Nanobody substitutions against bacterial ribonuclease P protein

The target is the protein component of bacterial ribonuclease P: MLPRHERLRRRKDFLACYQEGKTYAQAHLVLYVRPQASGRRFGFVVGKKVGKAVVRNRVKRRLRAACRECLPNLSDGFDAVFVARKNAAEADYHQLLREMQSLFQSAKVWKVSAEP

The starting binder is a nanobody, numbered sequentially along its chain: QVQLVESGGGMVQPGGSLRLSCAASGFTFSDYNMSWVRRAPGKGPEWVSVILDDGDITSYADSVEGRFTISRDNAKNTLYLQMNSLKPEDTALYYCARLPRRPGESGADYWGQGTQVTVSS

Every structure and every effect on binding here is a computational prediction, not a measurement.

Trial 1. Q: Should the Ser106Gly + Ala108Leu variant bind the target worse than the starting design? A: Yes, it is predicted to bind far worse. In the binder's CDR3 loop, Ser106 rests against target Gly21 and Lys22, while Ala108 has no lasting contact. The variant cannot be placed reliably on the target. A looser loop or an awkwardly bulky leucine could be responsible, but this pair does not separate the two. The starting design remains the running best.

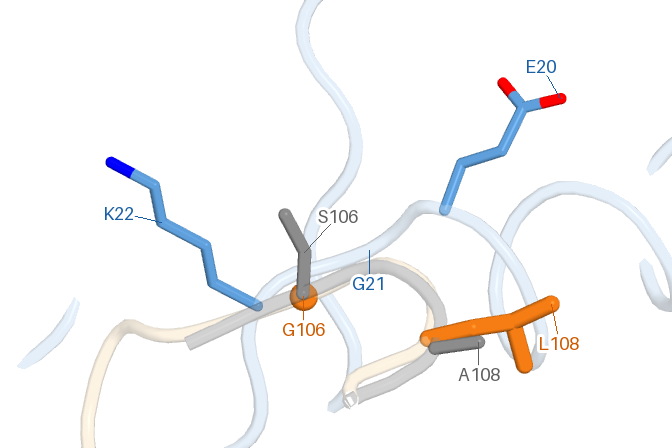
Ser106Gly + Ala108Leu near target Glu20, Gly21 and Lys22, with old side chains in gray, new ones in orange and target residues in blue. The close-ups each come from a single predicted structure, whose polar contacts are dashed; only those that persist from model to model count as bonds in the text.

Trial 2. Q: Can you tell me whether Leu52Phe affects binding? A: It seems to: predicted binding improves. Leu52, in CDR2, lies against target Tyr18 and Val83. Phenylalanine keeps both and also reaches target Tyr32, so its larger, flat ring probably fills this aromatic, hydrophobic patch better. Nearby, binder Asp56 gains contact with target Lys49, and binder Ile57 loses contact with target Tyr18. Leu52Phe is carried forward.

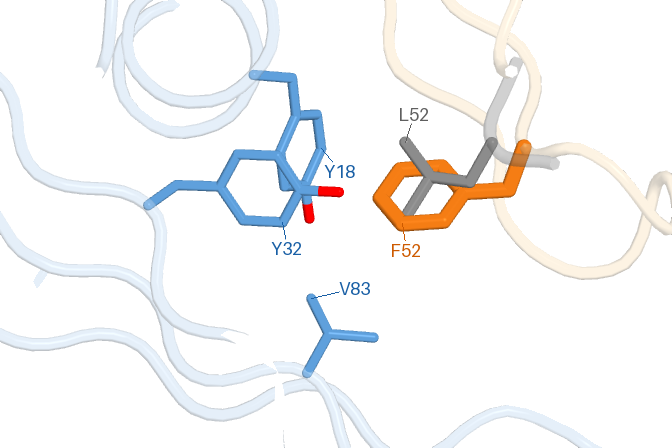
Leu52Phe with target Tyr18, Tyr32 and Val83.

Trial 3. Q: Does Gly104Tyr make this a better binder? A: No, the prediction is a far worse one. Gly104, in CDR3, forms a backbone-to-backbone hydrogen bond with target Thr23, and with tyrosine there no dependable binding arrangement emerges. Glycine may permit a backbone shape or close approach that a large side chain prevents. The substitution is dropped.

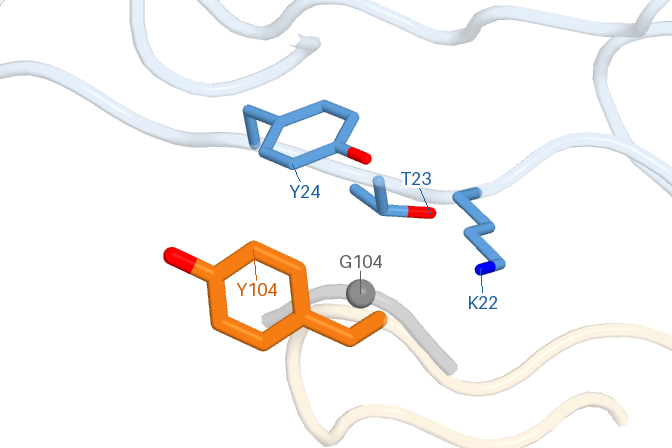
Gly104Tyr beside target Lys22, Thr23 and Tyr24.

Trial 4. Q: Should the Arg102Phe variant bind worse than the running best? A: No, it is expected to bind about the same. This CDR3 position only grazes target Thr23, whether it holds arginine or phenylalanine. That may be why exchanging a positive charge for an aromatic ring matters so little. The running best keeps Arg102.

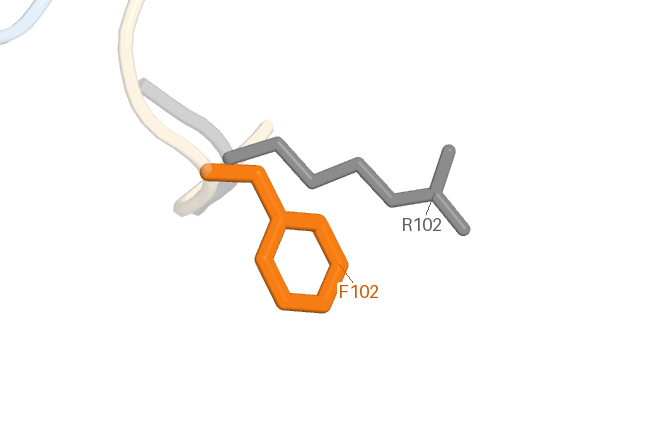
Arg102Phe, with no target residue close enough to be drawn.

Trial 5. Q: Does Phe52Leu + Ser106Pro affect how the binder binds? A: It seems to: modelled binding weakens sharply. Binder Phe52 contacts target Tyr18, Tyr32 and Val83, and binder Ser106 contacts target Gly21 and Lys22, but the variant has no reliable placement. Since the starting design docks with Leu52, proline is the likely cause of that loss, perhaps because it constrains the CDR3 backbone. Neither substitution is kept.

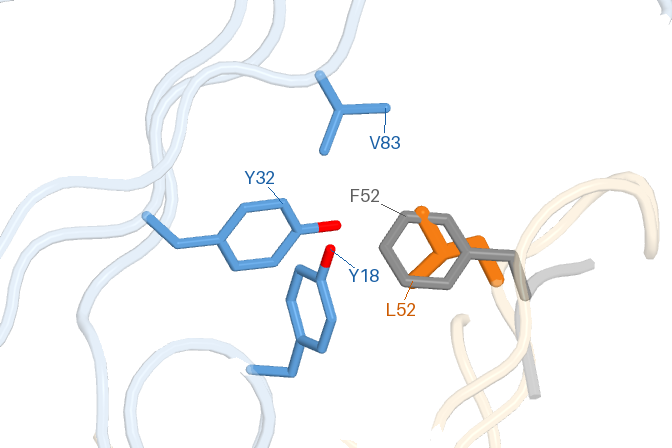
Phe52Leu with target Tyr18, Tyr32 and Val83.

Trial 6. Q: Does Ser35Gly + Pro103Gln make this a better binder? A: Yes, it is predicted to. In CDR1, Gly35 gives up the serine's hydrogen bond to target Gln19, which gains one from binder framework Trp47. In CDR3, Pro103 only brushes target Thr23, whereas Gln103 lies against target Tyr24 and hydrogen-bonds to the backbone of target Ala25. Binder Glu105 also gains a backbone-to-backbone bond with target Thr23. Closer pairing with this target strand plausibly outweighs two further losses: binder Ser49's backbone bond to target Gln19, and binder Val50's contact with target Tyr18. Both substitutions are carried forward, though this trial alone cannot divide the credit.

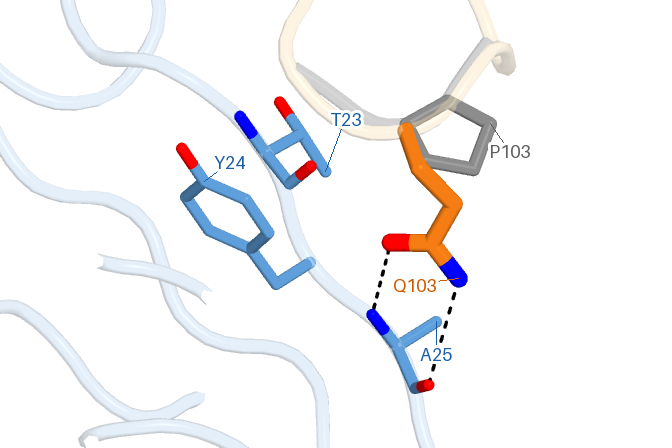
Pro103Gln alongside target Thr23, Tyr24 and Ala25.

Trial 7. Q: Should we expect Phe52Tyr + Asp56Asn to bind worse than the running best? A: Yes, far worse, according to the prediction. Binder Phe52 sits among target Tyr18, Tyr32 and Val83. Binder Asp56, also in CDR2, touches target Gly47 and Lys48 and hydrogen-bonds to the backbone of Lys48 and Lys49. The variant finds no convincing fit. The added hydroxyl may suit the hydrophobic patch poorly, or the lost negative charge may matter beside two lysines. Both substitutions are dropped.

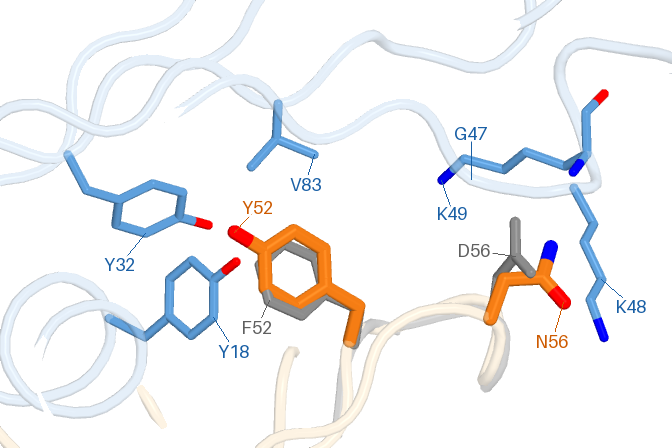
Phe52Tyr + Asp56Asn laid onto the earlier design's pose, with target Tyr18, Tyr32, Gly47, Lys48, Lys49 and Val83.

Trial 8. Q: Can you tell me whether Ser106Gly alone affects binding? A: It seems to: predicted binding weakens. Binder Ser106 rests on target Lys22, whereas glycine only skims target Gln19, Glu20 and Gly21. The hydrogen bonds from binder Gln103 to target Ala25 and from binder Glu105 to target Thr23 also disappear, suggesting that serine helps hold the wider loop in place. Ser106 stays.

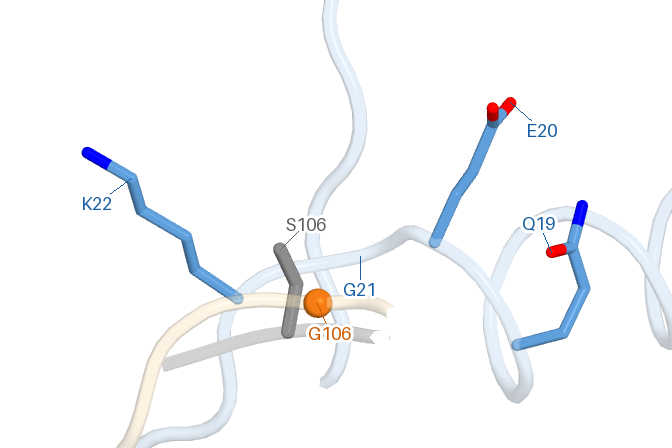
Ser106Gly with target Gln19, Glu20, Gly21 and Lys22.

Trial 9. Q: Does Gly35Ser make this a better binder? A: No, its computed binding is about the same. Binder Ser35 regains its hydrogen bond to target Gln19, as does the backbone of binder Ser49, while binder Trp47 loses its own. Binder Val50 gains contact with target Tyr18 and Gln19. The two arrangements appear interchangeable, which points to Pro103Gln as the source of the gain in trial 6. The running best keeps Gly35.

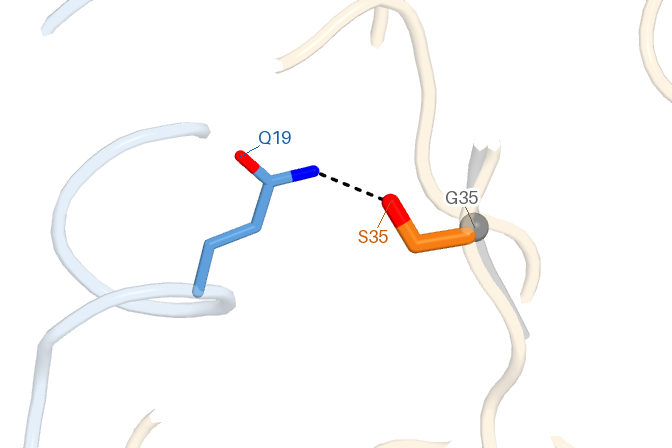
Gly35Ser beside target Gln19.

Trial 10. Q: Should the Ser59Ile variant bind worse than the running best? A: Yes, it is predicted to bind far worse. Ser59, in CDR2, lies against Leu15 and Tyr18 on a target helix and hydrogen-bonds to the backbone of Leu15. Isoleucine touches both and adds target Arg11 and Phe14, but has no hydroxyl to make that bond. The site appears to favor a small polar group over broader hydrophobic contact. Ser59 stays.

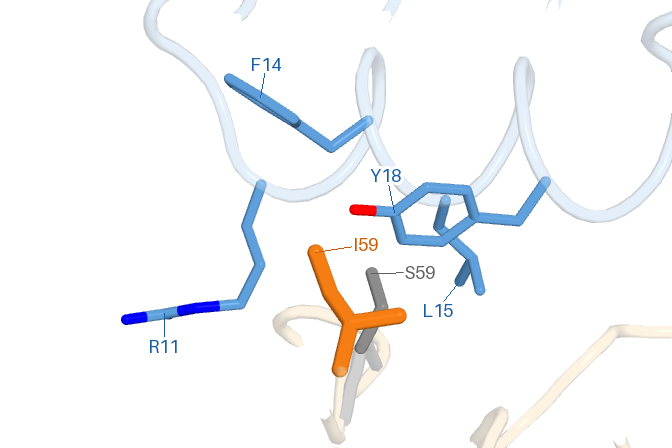
Ser59Ile with target Arg11, Phe14, Leu15 and Tyr18.

Trial 11. Q: Does Phe52Leu + Gln103Pro affect how the binder binds? A: It seems to: modelled binding weakens. Binder Leu52 no longer reaches target Tyr32, and binder Pro103 trades the contacts with target Tyr24 and Ala25 for a light touch on Thr23. Binder Glu105 and Ser106 lose their holds on target Thr23 and Lys22, respectively. New contacts from binder Val50 and Ile57 to target Tyr18, and from binder Leu99 to target Gln19, apparently do not compensate. This agrees with trials 2 and 6, and neither reversal is kept.

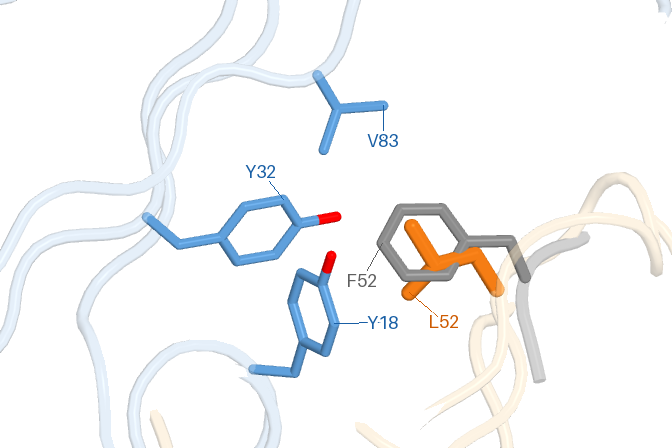
Phe52Leu among target Tyr18, Tyr32 and Val83.

Trial 12. Q: Does Asp56Leu make this a better binder? A: No, it is computed to be a far worse one. Binder Asp56 hydrogen-bonds to the backbone of target Lys48 and Lys49, and the leucine variant cannot be docked with confidence. Leucine has a similar branched shape but neither the charge nor the hydrogen-bond acceptors. Since the asparagine-containing variant in trial 7 also fares badly, the carboxylate itself may be needed. Asp56 stays.

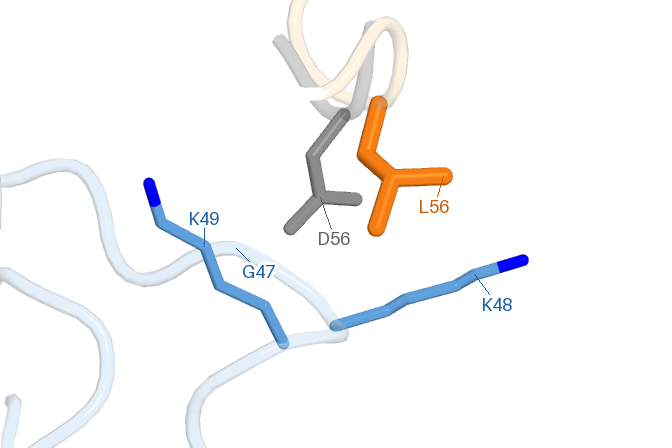
Asp56Leu near target Gly47, Lys48 and Lys49.

Trial 13. Q: Should we expect Arg102Ser to bind worse than the running best? A: Yes, the prediction is worse. Arginine and serine at this binder position both make only glancing contact with target Thr23, so the contacts do not explain the result. Because phenylalanine is tolerated in trial 4, side-chain size may matter more to the loop than charge. Arg102 stays.

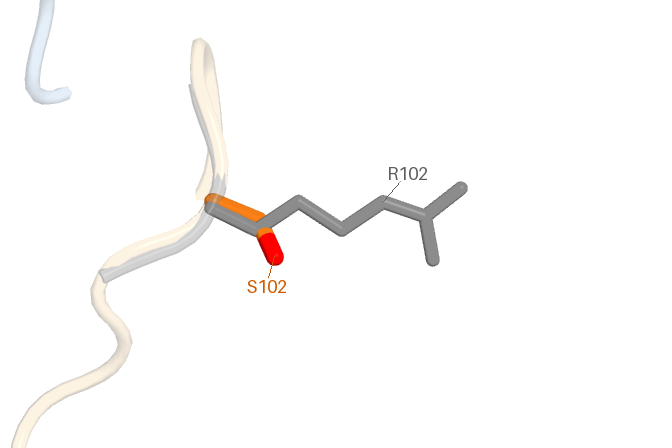
Arg102Ser, with no target residue near enough to show.

Trial 14. Q: Can you tell me whether Gln103Ala + Ser106Tyr affects binding? A: It seems to: predicted binding weakens greatly. Binder Gln103 engages target Tyr24 and Ala25, and binder Ser106 meets target Lys22, but the variant has no trustworthy position on the target. Alanine cannot make glutamine's side-chain hydrogen bond, and tyrosine may be too large for serine's place. Either or both could account for the loss, and neither is kept.

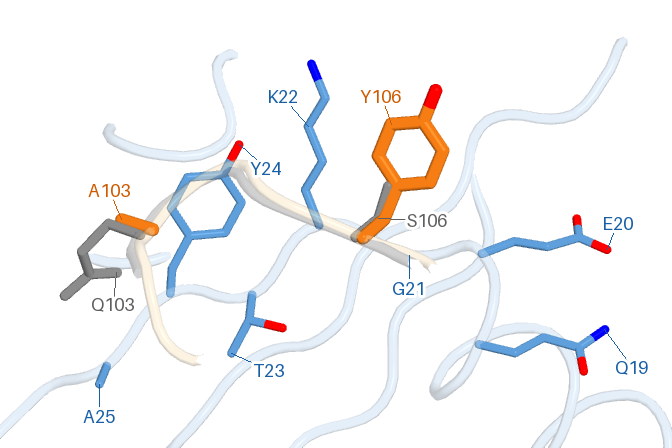
Gln103Ala + Ser106Tyr along the target stretch from Gln19 to Ala25.

Trial 15. Q: Does Gly104Tyr + Glu105Pro make this a better binder? A: No, it is expected to be a far worse one. Binder Gly104 and Glu105 both pair their backbones with that of target Thr23, and the variant yields no reliable complex. Proline lacks a backbone amide hydrogen and could disturb this pairing. However, Gly104Tyr is already very damaging alone in trial 3, so proline's share is unknown. The running best is unchanged.

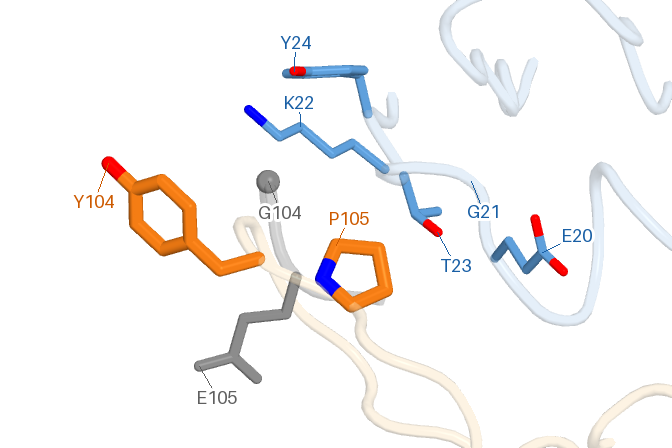
Gly104Tyr + Glu105Pro along the target stretch from Glu20 to Tyr24.

Trial 16. Q: Should the Ile57Met variant bind worse than the running best? A: Yes, it is predicted to bind far worse. Ile57, in CDR2, contacts target Val45 and Gly47, and methionine keeps both while adding Val46. Binder Ser59 gains a hydrogen bond to the backbone of target Arg11, while binder Trp47 loses its bond to target Gln19. These shifts do not readily explain so large a drop, though the stiffer, branched isoleucine may support CDR2 better. Ile57 stays.

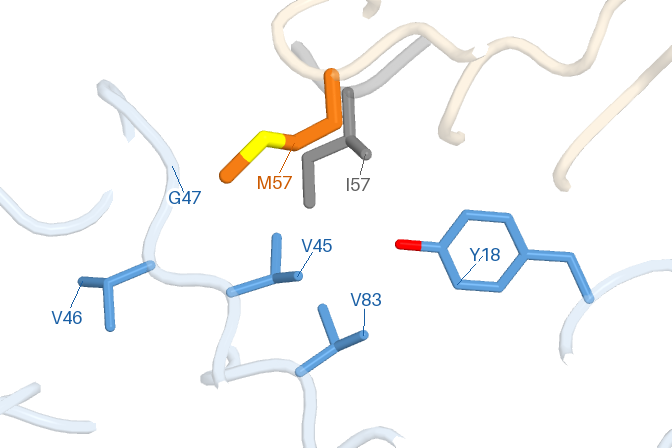
Ile57Met with target Tyr18, Val45, Val46, Gly47 and Val83.

Trial 17. Q: Does Ile57His + Gly107Ser affect how the binder binds? A: It seems to: computed binding weakens severely. Binder Ile57 lies against target Val45 and Gly47, and Gly107 in CDR3 makes a backbone-to-backbone bond with target Gln19. The variant's placement is too uncertain to assign contacts. Histidine may be too polar for the valine surface, or serine may hinder the loop's close approach, but the two effects are not separated. Both substitutions are dropped.

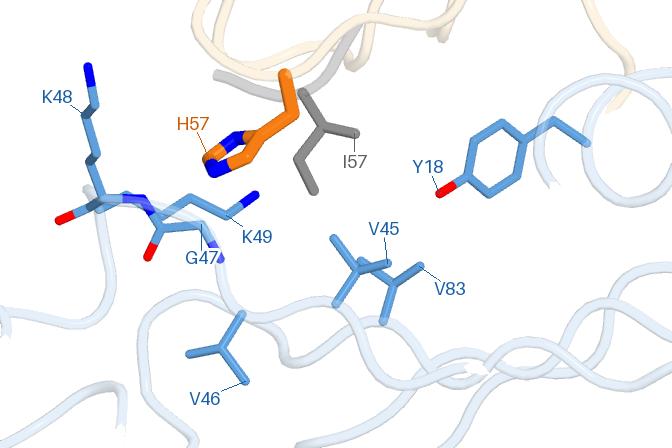
Ile57His laid onto the earlier design's pose, with target Tyr18, Val45 through Lys49, and Val83.

Trial 18. Q: Does Pro100Thr make this a better binder? A: Yes, it is predicted to. Pro100, in CDR3, has no persistent target contact, and threonine only brushes target Thr23. Elsewhere, binder Val50 regains contact with target Tyr18. With so little direct contact, the benefit may be indirect, perhaps because removing proline's ring lets the loop settle more comfortably. Pro100Thr is carried forward.

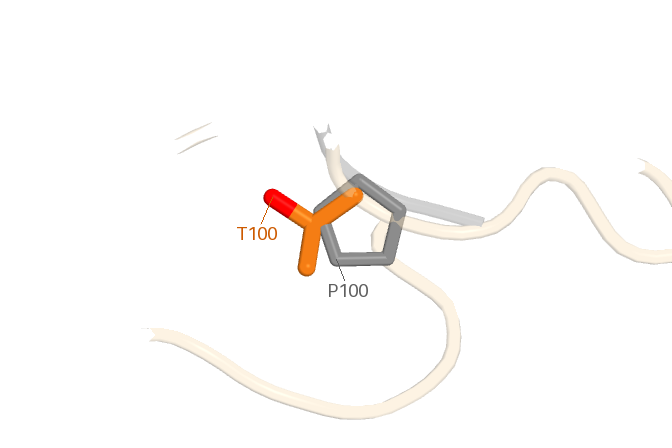
Pro100Thr, with no target residue close enough to appear.

Trial 19. Q: Should the Phe52Met + Asp53Ser variant bind worse than the running best? A: Yes, its predicted binding is far worse. Binder Met52 keeps contact with target Tyr18 but loses Tyr32 and Val83. Binder Ser53 loses the aspartate's faint contact with target Lys49, and binder Asp54 exchanges its salt bridge to that lysine for a backbone hydrogen bond. Poorer filling of the aromatic patch and weaker charge pairing could both contribute. Neither substitution is kept.

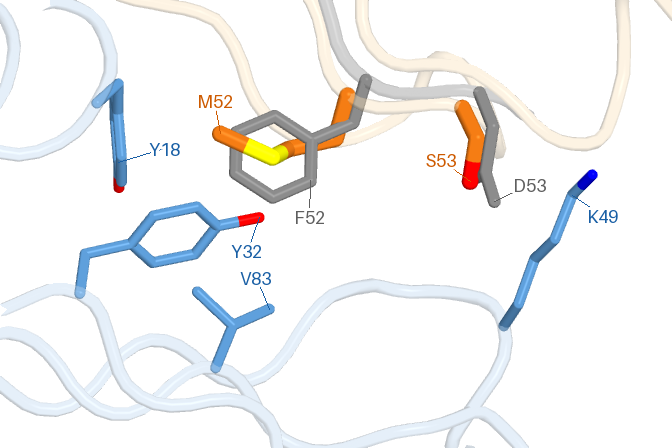
Phe52Met + Asp53Ser with target Tyr18, Tyr32, Lys49 and Val83.

The best design overall carries Ser35Gly + Leu52Phe + Pro100Thr + Pro103Gln. It is predicted to bind far better than the starting design, with moderate confidence in the modelled interface.

Its sequence is: QVQLVESGGGMVQPGGSLRLSCAASGFTFSDYNMGWVRRAPGKGPEWVSVIFDDGDITSYADSVEGRFTISRDNAKNTLYLQMNSLKPEDTALYYCARLTRRQGESGADYWGQGTQVTVSS

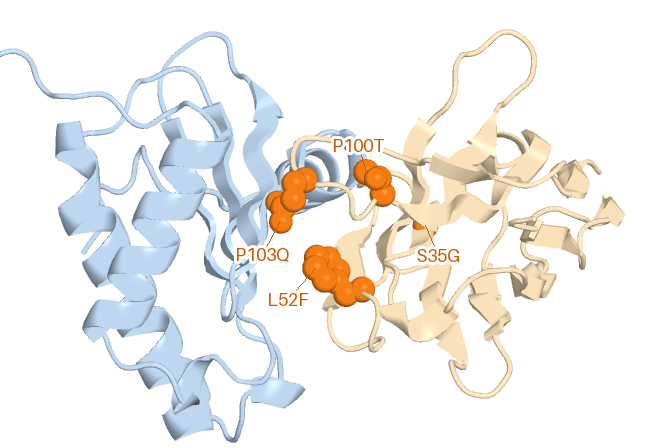
The whole final complex, with the target in pale blue, the binder in pale orange and the side chains that differ from the start as orange spheres.

In CDR2, the predictions favor phenylalanine at binder position 52, spanning target Tyr18, Tyr32 and Val83. They also favor isoleucine at 57 against target Val45, and a small, hydrogen-bonding serine at 59 against target Leu15. Acidic binder residues meet the target's basic ones: Asp54 and Asp56 at Lys48 and Lys49, and the untested framework residues Asp62 and Glu65 at Lys12 and Arg11. Binder Asn33 and Trp47, also untested, hydrogen-bond to target Tyr32 and Gln19.

In CDR3, the predictions favor a loop that lies closely along target Gln19 to Ala25, with glutamine at 103, glycine at 104, serine at 106 and the backbone bonds of Glu105 and Gly107 preserved. Threonine is preferred to proline at binder position 100, while 35 accepts glycine or serine, and 102 accepts arginine or phenylalanine better than serine. The predictions argue against bulk at 104, proline at 103, replacing Ser106, methionine at 57, and trading the hydrogen bonds at 56 or 59 for hydrophobic side chains, even when the new residue touches more of the target.